# Fitting a nanobody to the strands and loops of a DUF7352 domain

A β-strand offers a binder two kinds of chemistry: backbone groups that need precisely aligned hydrogen-bond partners, and side chains that range from oily to charged. This site, on a DUF7352 domain-containing protein from Gammaproteobacteria, combines two such strands with neighbouring loops, and a nanobody has to accommodate them all at once.

Target: MRTIHKFRLEVNAEPQTLELPENSRLLHLEYVIPKRALTLWFEVTADMTAPLFPHKYRIFSTGDGIPDQAEYMGCAVDQYLPKSYHVYEIKD

Starting nanobody: QVQLVESGGGLVQAGGSLKVSCAASGRTEDVLQMAWFRQAPGKEREFVSGIFEDGSTYYADSVKGRFTISRDNTKNTVSLQMDSLKPEDTAVYYCAAQTLEVLSTGITRLTNYWGQGTQVTVSS

Modelled complex:
Amino acid sequence: MRTIHKFRLEVNAEPQTLELPENSRLLHLEYVIPKRALTLWFEVTADMTAPLFPHKYRIFSTGDGIPDQAEYMGCAVDQYLPKSYHVYEIKD
Amino acid sequence: QVQLVESGGGLVQAGGSLKVSCAASGRTEDVLQMAWFRQAPGKEREFVSGIFEDGSTYYADSVKGRFTISRDNTKNTVSLQMDSLKPEDTAVYYCAAQTLEVLSTGITRLTNYWGQGTQVTVSS
Repeated sequence: MRTIHKFRLEVNAEPQTLELPENSRLLHLEYVIPKRALTLWFEVTADMTAPLFPHKYRIFSTGDGIPDQAEYMGCAVDQYLPKSYHVYEIKD
Repeated sequence: QVQLVESGGGLVQAGGSLKVSCAASGRTEDVLQMAWFRQAPGKEREFVSGIFEDGSTYYADSVKGRFTISRDNTKNTVSLQMDSLKPEDTAVYYCAAQTLEVLSTGITRLTNYWGQGTQVTVSS
């Protein structure tokens, strides 16, 4: 059985790690005002005992340099300003 | 931190009923789901039933139609009503809670908390 959990990334330039079960899938993201954070919906196993694995993410905006090896995950836009936040997984 | 305390275990005859309860305390607002597991002597711990934050429930095939998981109004107590009990249901029953936690390192993870267990014994 699978379910959907909400995760959060703060809007900043730092790498941020989520520990997720195997075969987790990002479904959607939204920018949450006023908290200046992204909400991420992941489809995950409902098995509470499944092993967890680290996934490192960074948030980039227009004009930022993005590492060549980063994998694109999705985008959230600010509905009030012409600003977008792009989430990449960093593979080291 | 979440603390879990089970209660309601005991001895019951086959075909009987028993209700076990789990009281959660601490930072319960971060709980994503709660579940019951059980472990019989010499066997591995197995999933019994779970309840998600939205109140939807799910069951292992071996207990479907006989066991009912529920949650109280405060969402701090989860109960397992066990009907039509069989000797094979004899086990220590553990309450578990899965939370979303941000560690001091900034890592966000799914963390499990376990109670100490309550013994359920079904005699023939």

Numbering runs sequentially along each chain and follows no antibody scheme. Every structure and binding change here is a computational prediction, not an observation.

At the outset, the nanobody's CDR3 runs along target T17 to E19 and reaches F7, while its CDR1, CDR2 and framework help cover the target's N-terminus and the loop around M48. Each mutant is built on the incumbent, the best design so far, and compared with it.

## 1. L103M

For the L103M variant, predicted affinity holds about steady. Neither leucine nor methionine at this CDR3 position keeps up any contact with the target, so exchanging one hydrophobic chain for another probably has little to act on. The starting design remains the incumbent.

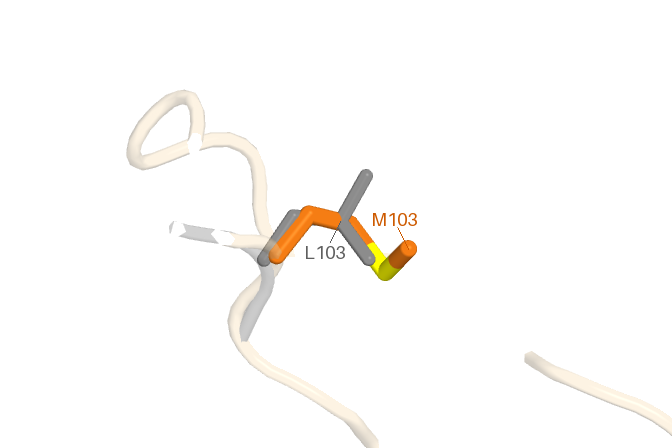
L103M, with no target residue near enough to draw; close-ups show the old side chain in gray, the new in orange and target residues in blue. Only one of the repeated predictions is pictured each time, with dashes for its possible hydrogen bonds; a bond that most other predictions lack is treated as absent in the text.

## 2. L100A and G106N

Grafting L100A and G106N onto the incumbent leaves its modelled grip essentially unchanged. Alanine still touches target F7, as leucine does. Where glycine only grazes target T17, N106 pairs with it backbone to backbone and leans against Q16. Binder L110 picks up target H5, but binder I107 lets go of T17. The gains and losses may cancel, and neither swap is kept.

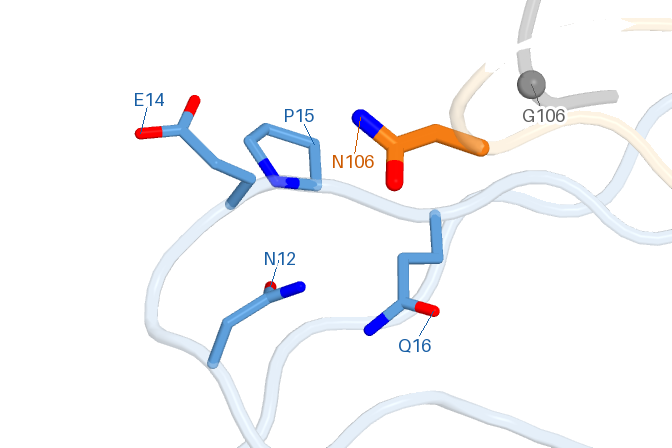
G106N beside target N12, E14, P15 and Q16.

## 3. G106T

With G106T, the complex is predicted to be about as stable as before. Threonine makes the same backbone hydrogen bond to target T17, and binder I107 again loses that residue. Two different side chains thus produce the same trade, which suggests a local backbone adjustment with no net benefit. Glycine stays.

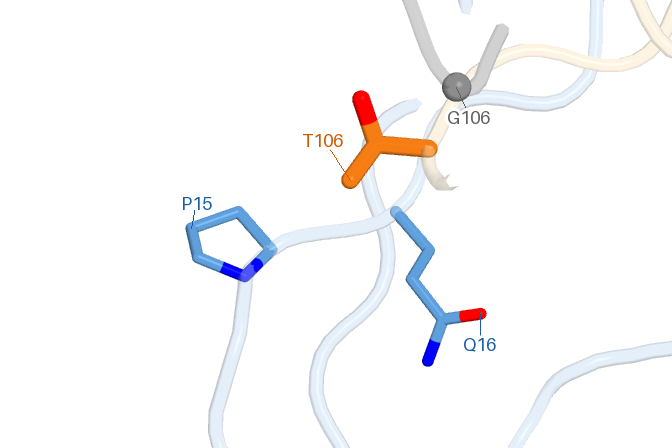
G106T beside target P15 and Q16.

## 4. Q33L

Our model suggests that Q33L severely hinders recognition of the target. The CDR1 glutamine lies against target M48, and the mutant yields no trustworthy pose. Leucine might seem a natural partner for methionine, but it branches earlier and cannot hydrogen-bond, so glutamine's reach or polar tip probably matters. The swap is dropped.

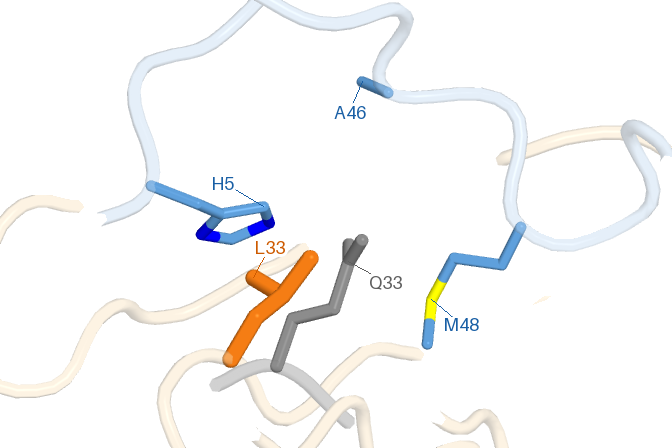
Q33L with target H5, A46 and M48.

## 5. Y58N and Q98L

For the Y58N and Q98L variant, computed affinity falls steeply. In the incumbent, Y58 of CDR2 covers target M1 and A46, while Q98 of CDR3 rests on M48 and hydrogen-bonds to H5. The mutant cannot be placed reliably. It gives up both an aromatic surface and a polar amide, and either could explain the fall. Both swaps are discarded.

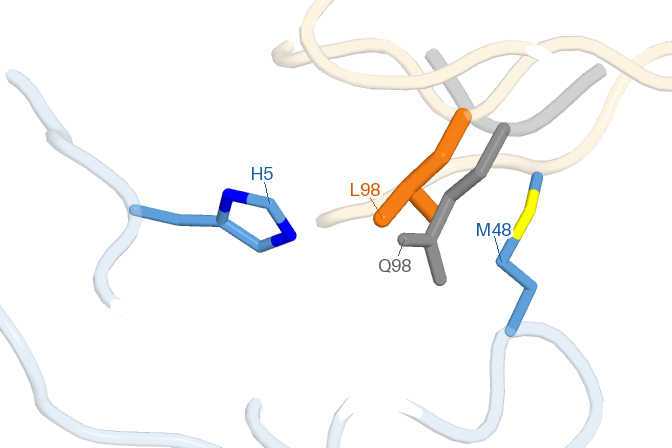
Q98L with target H5 and M48.

## 6. A97N and L100F

Adding A97N and L100F loosens the predicted grip. In CDR3, A97 only brushes target M48 and L100 sits against F7; their replacements have no dependable pose. Pairing phenylalanine with F7 sounds attractive, but both swaps add bulk, and either might crowd the interface or distort the loop. The incumbent stands.

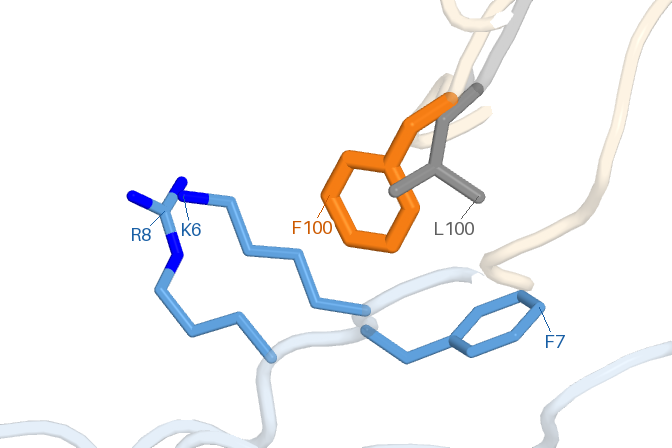
L100F near target K6, F7 and R8.

## 7. T108L and L110V

Should the binder acquire T108L and L110V, the complex is expected to be far less stable. T108 pairs its backbone with target T17 and E19 and touches L18, while L110 nestles among target F7, P21 and L52. No convincing pose emerges. Losing threonine's strand-friendly shape could upset the pairing, or valine could be too short for the hydrophobic patch. Neither is kept.

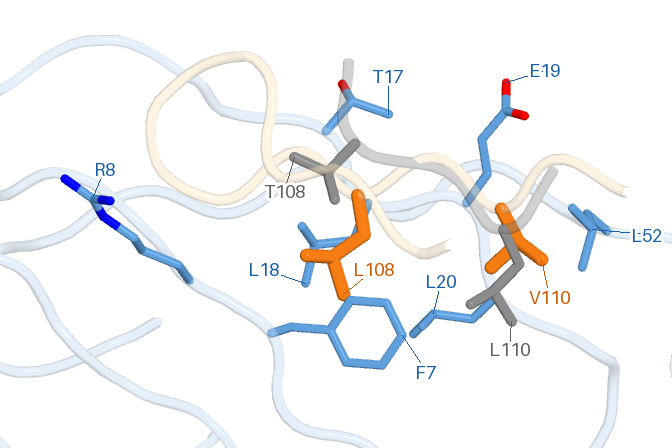
T108L and L110V laid onto the earlier design's pose, with target F7, T17, L18, E19 and L52.

## 8. F52A and G106F

The model indicates that F52A with G106F greatly weakens recognition. The F52 ring in CDR2 lies over target T3 and A46, whereas G106 hardly meets T17. The mutant's placement is uncertain. Position 106 tolerates asparagine and threonine, so I suspect the lost ring at 52, though a phenylalanine at 106 could also be too large. Both are rejected.

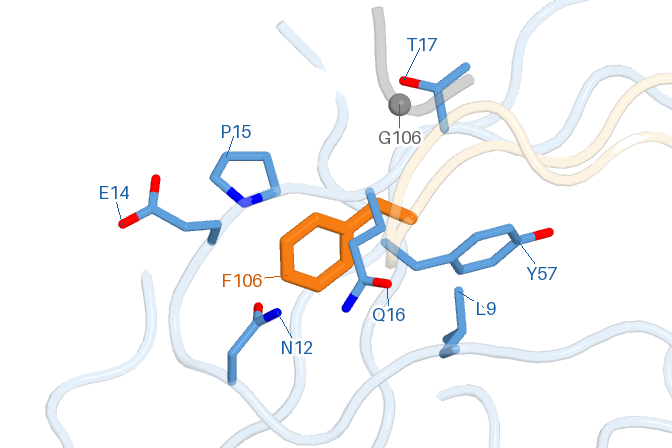
G106F laid onto the earlier design's pose, near target N12, P15, Q16 and T17.

## 9. L32V and R109S

For the L32V and R109S variant, predicted affinity improves. Valine in CDR1 keeps leucine's contact with target H5. In CDR3, serine replaces arginine's salt bridge to target E19 with a hydrogen bond and stays in contact with it. Binder Y58 gains a hydrogen bond to the target's A46 backbone and L110 reaches H5, while Q98 loses its bond to H5.

An exposed salt bridge often earns little once desolvation and side-chain ordering are paid for, and shorter residues may let the surfaces settle together. Neither swap can be credited separately. This mutant becomes the incumbent.

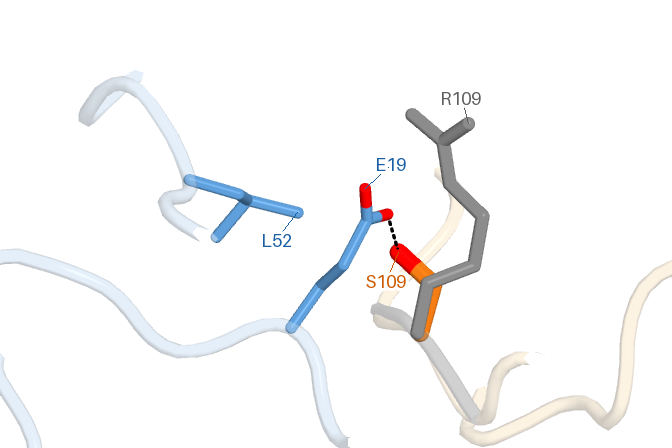
R109S with target E19 and L52.

## 10. L100Q and L103D

Putting L100Q and L103D into the new incumbent sharply loosens its modelled hold. L100 contacts target F7, L103 now skims E19, and the mutant has no credible pose. Glutamine may suit the aromatic ring poorly, or aspartate may be repelled by the glutamate. Both leucines stay.

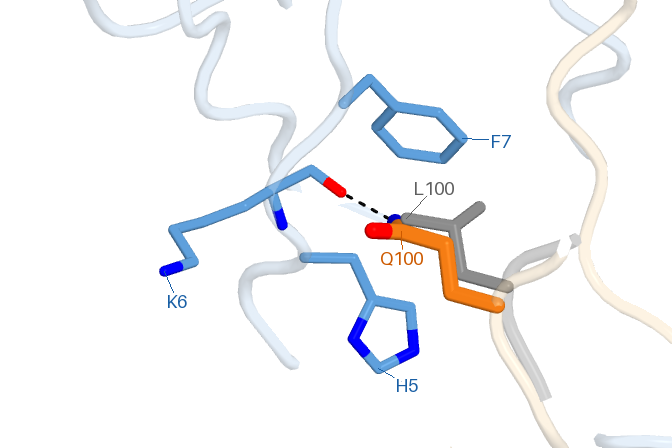
L100Q near target H5, K6 and F7.

## 11. L100P

With L100P, the complex is predicted to be more stable. Proline keeps the contact with target F7 and adds H5. Binder V32 now reaches target T3, F52 reaches M1, and Q98 hydrogen-bonds to the M48 backbone, although Y58 loses its hold on A46.

Proline's compact, nonpolar ring plausibly fits against the two aromatic side chains while stiffening CDR3. That agrees with alanine being tolerated here, and with the poorer showing of the pairs containing phenylalanine or glutamine. P100 joins the incumbent.

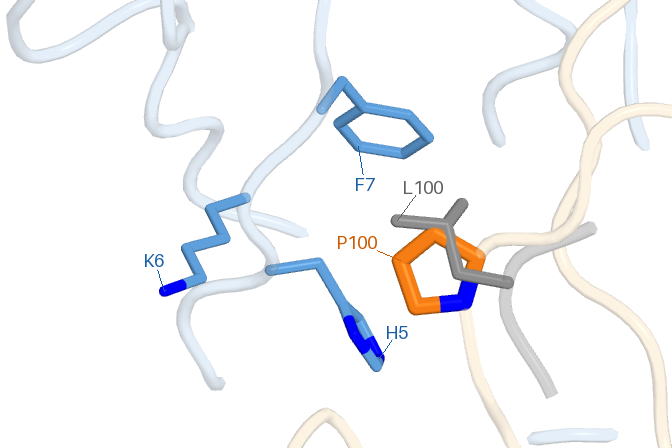
L100P with target H5, K6 and F7.

## 12. A96G and T108P

Our model suggests that A96G with T108P badly impairs recognition. A96 is only marginally in touch with target M48, but T108 contacts F7 and L18 and pairs with the T17 and E19 backbone. The mutant cannot be positioned with confidence. Proline lacks the amide hydrogen used in strand pairing, making it the likelier cause, though glycine may also loosen the base of CDR3. Neither is carried forward.

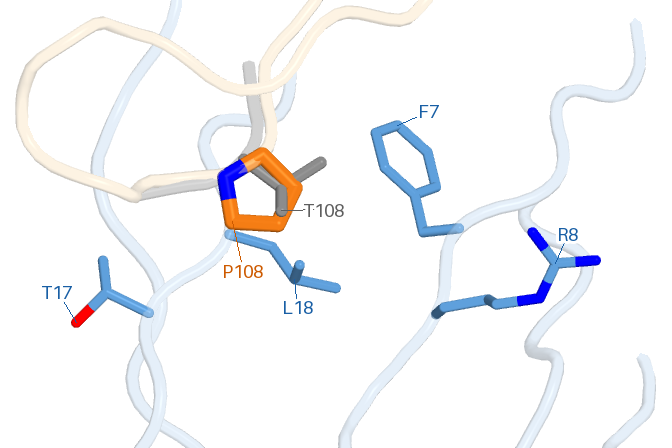
T108P with target F7, R8, T17 and L18.

## 13. D30L and I107E

For the D30L and I107E variant, computed affinity drops heavily. D30 in CDR1 sits at the fringe of target H5 and K6, while I107 lies across T17 and E19. No reliable pose results. Glutamate at 107 would bring a like charge toward E19, and leucine at 30 would remove any attraction to K6; either could contribute. The incumbent is unchanged.

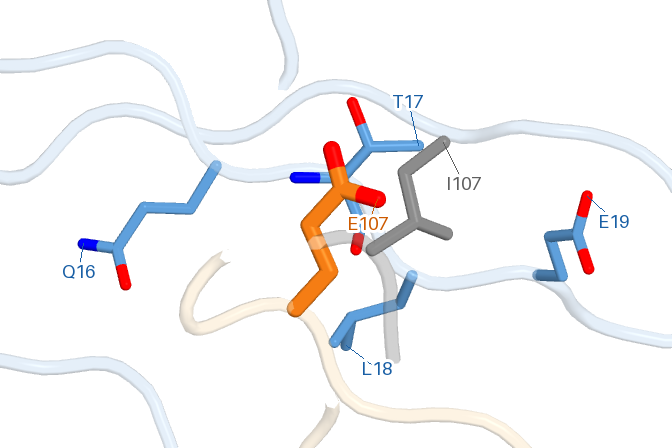
I107E laid onto the earlier design's pose, beside target Q16 to E19.

## 14. D30Q and Q98V

Grafting on D30Q and Q98V greatly weakens the predicted grip. D30 is peripheral, but Q98 both touches target M48 and hydrogen-bonds to its backbone, which a valine side chain cannot do. The mutant's pose is unresolved. Both nonpolar replacements of Q98 fare badly, hinting that its amide matters, but neither comes alone, and the same caveat applies to the two losses of D30. Both swaps are dropped.

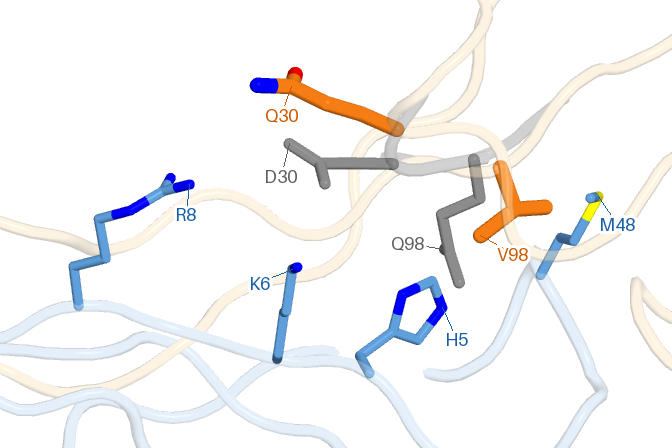
Q98V and D30Q laid onto the earlier design's pose, with target H5, K6, R8 and M48.

## 15. L110F

If the binder takes on L110F, the complex is expected to be much less stable. Leucine touches target H5, F7 and P21, and phenylalanine keeps only the first two. Binder P100 loses F7, V32 loses T3, and Q98 loses its bond to the M48 backbone. Framework F37 and W114 gain target M48 and T49, respectively, apparently without compensating. The larger ring seems to shift the binder out of its fit, so leucine stays.

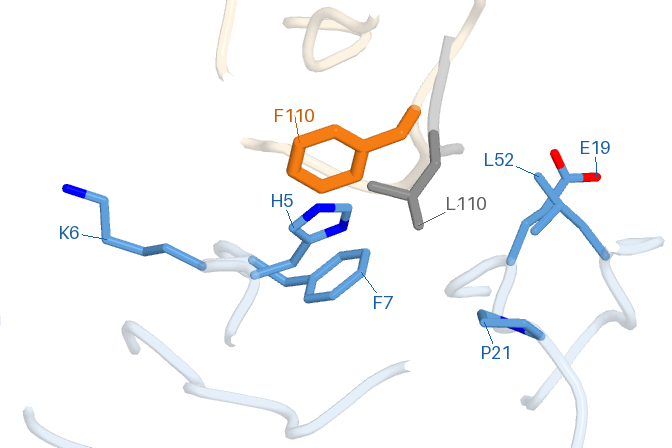
L110F among target H5, F7, E19, P21 and L52.

## 16. N112Y

The model predicts that N112Y strongly hinders recognition. This CDR3 asparagine rests against target M48 and hydrogen-bonds to its backbone, and the mutant finds no secure pose. Tyrosine's hydroxyl sits much farther out, so the swap probably breaks that bond and crowds the target loop. Asparagine is retained.

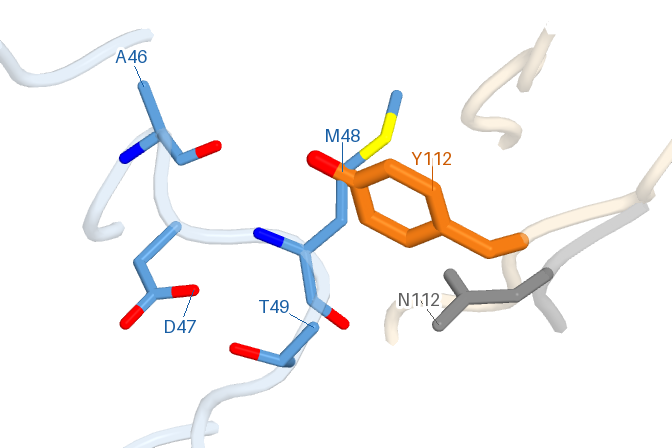
N112Y laid onto the earlier design's pose, beside target A46 to T49.

## 17. F52P

For the F52P variant, predicted affinity declines sharply. Phenylalanine spans target M1, T3 and A46, but proline reaches only T3. Binder V32 also loses T3, and T108 loses F7. Proline may strain CDR2, but together with the earlier F52A pair, the result points to a need for the broad ring. The incumbent stands.

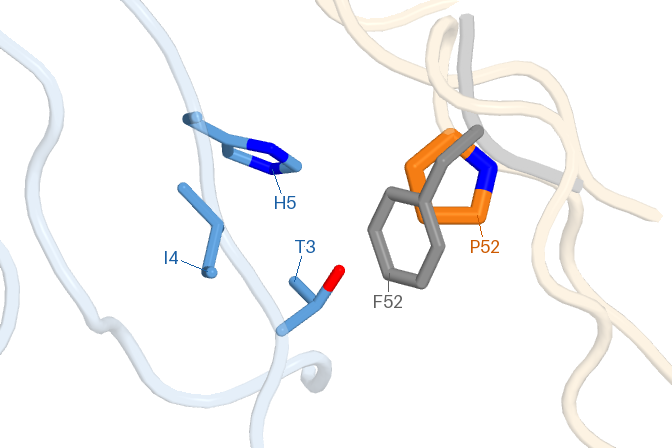
F52P near target T3, I4 and H5, with the old binder laid onto the new pose.

## What this target wants

The best design carries L32V, L100P and R109S. It is predicted to bind far better than the start, though its modelled interface is only moderately confident.

Final nanobody: QVQLVESGGGLVQAGGSLKVSCAASGRTEDVVQMAWFRQAPGKEREFVSGIFEDGSTYYADSVKGRFTISRDNTKNTVSLQMDSLKPEDTAVYYCAAQTPEVLSTGITSLTNYWGQGTQVTVSS

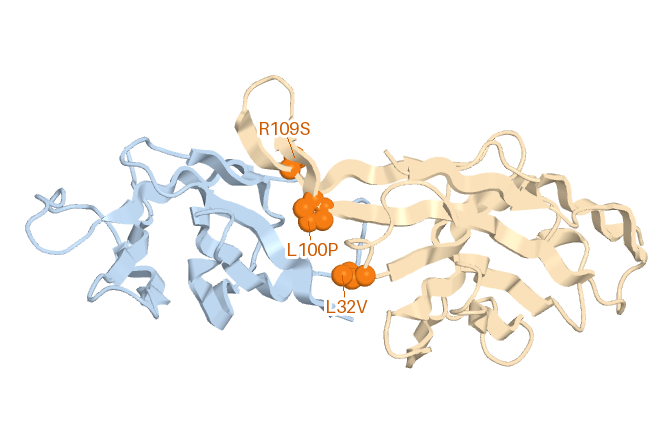
The final complex, target in pale blue and binder in pale orange, with side chains that differ from the start as orange spheres.

Along the target's T17 to E19 strand, the predictions favor binder I107 and an intact backbone pairing through T108. Serine at 109 serves without a salt bridge, at least alongside V32. Around target H5 and F7, they favor modestly sized nonpolar side chains: V32, P100 and L110. The target's N-terminus appears to want aromatic cover from F52, and perhaps Y58.

The target's A46 to M48 loop seems to need amides. In the final model, binder Q33, Q98 and N112 all touch M48 and hydrogen-bond to the loop's backbone, while framework F37 meets T49.

The predictions argue against leucine at 33, a large ring at 110 or 112, and proline at 52. On the weaker evidence of paired swaps, they also discourage proline at 108, nonpolar residues at 98 and acidic side chains near target E19. Methionine at 103 and small polar residues at 106 offer no predicted gain.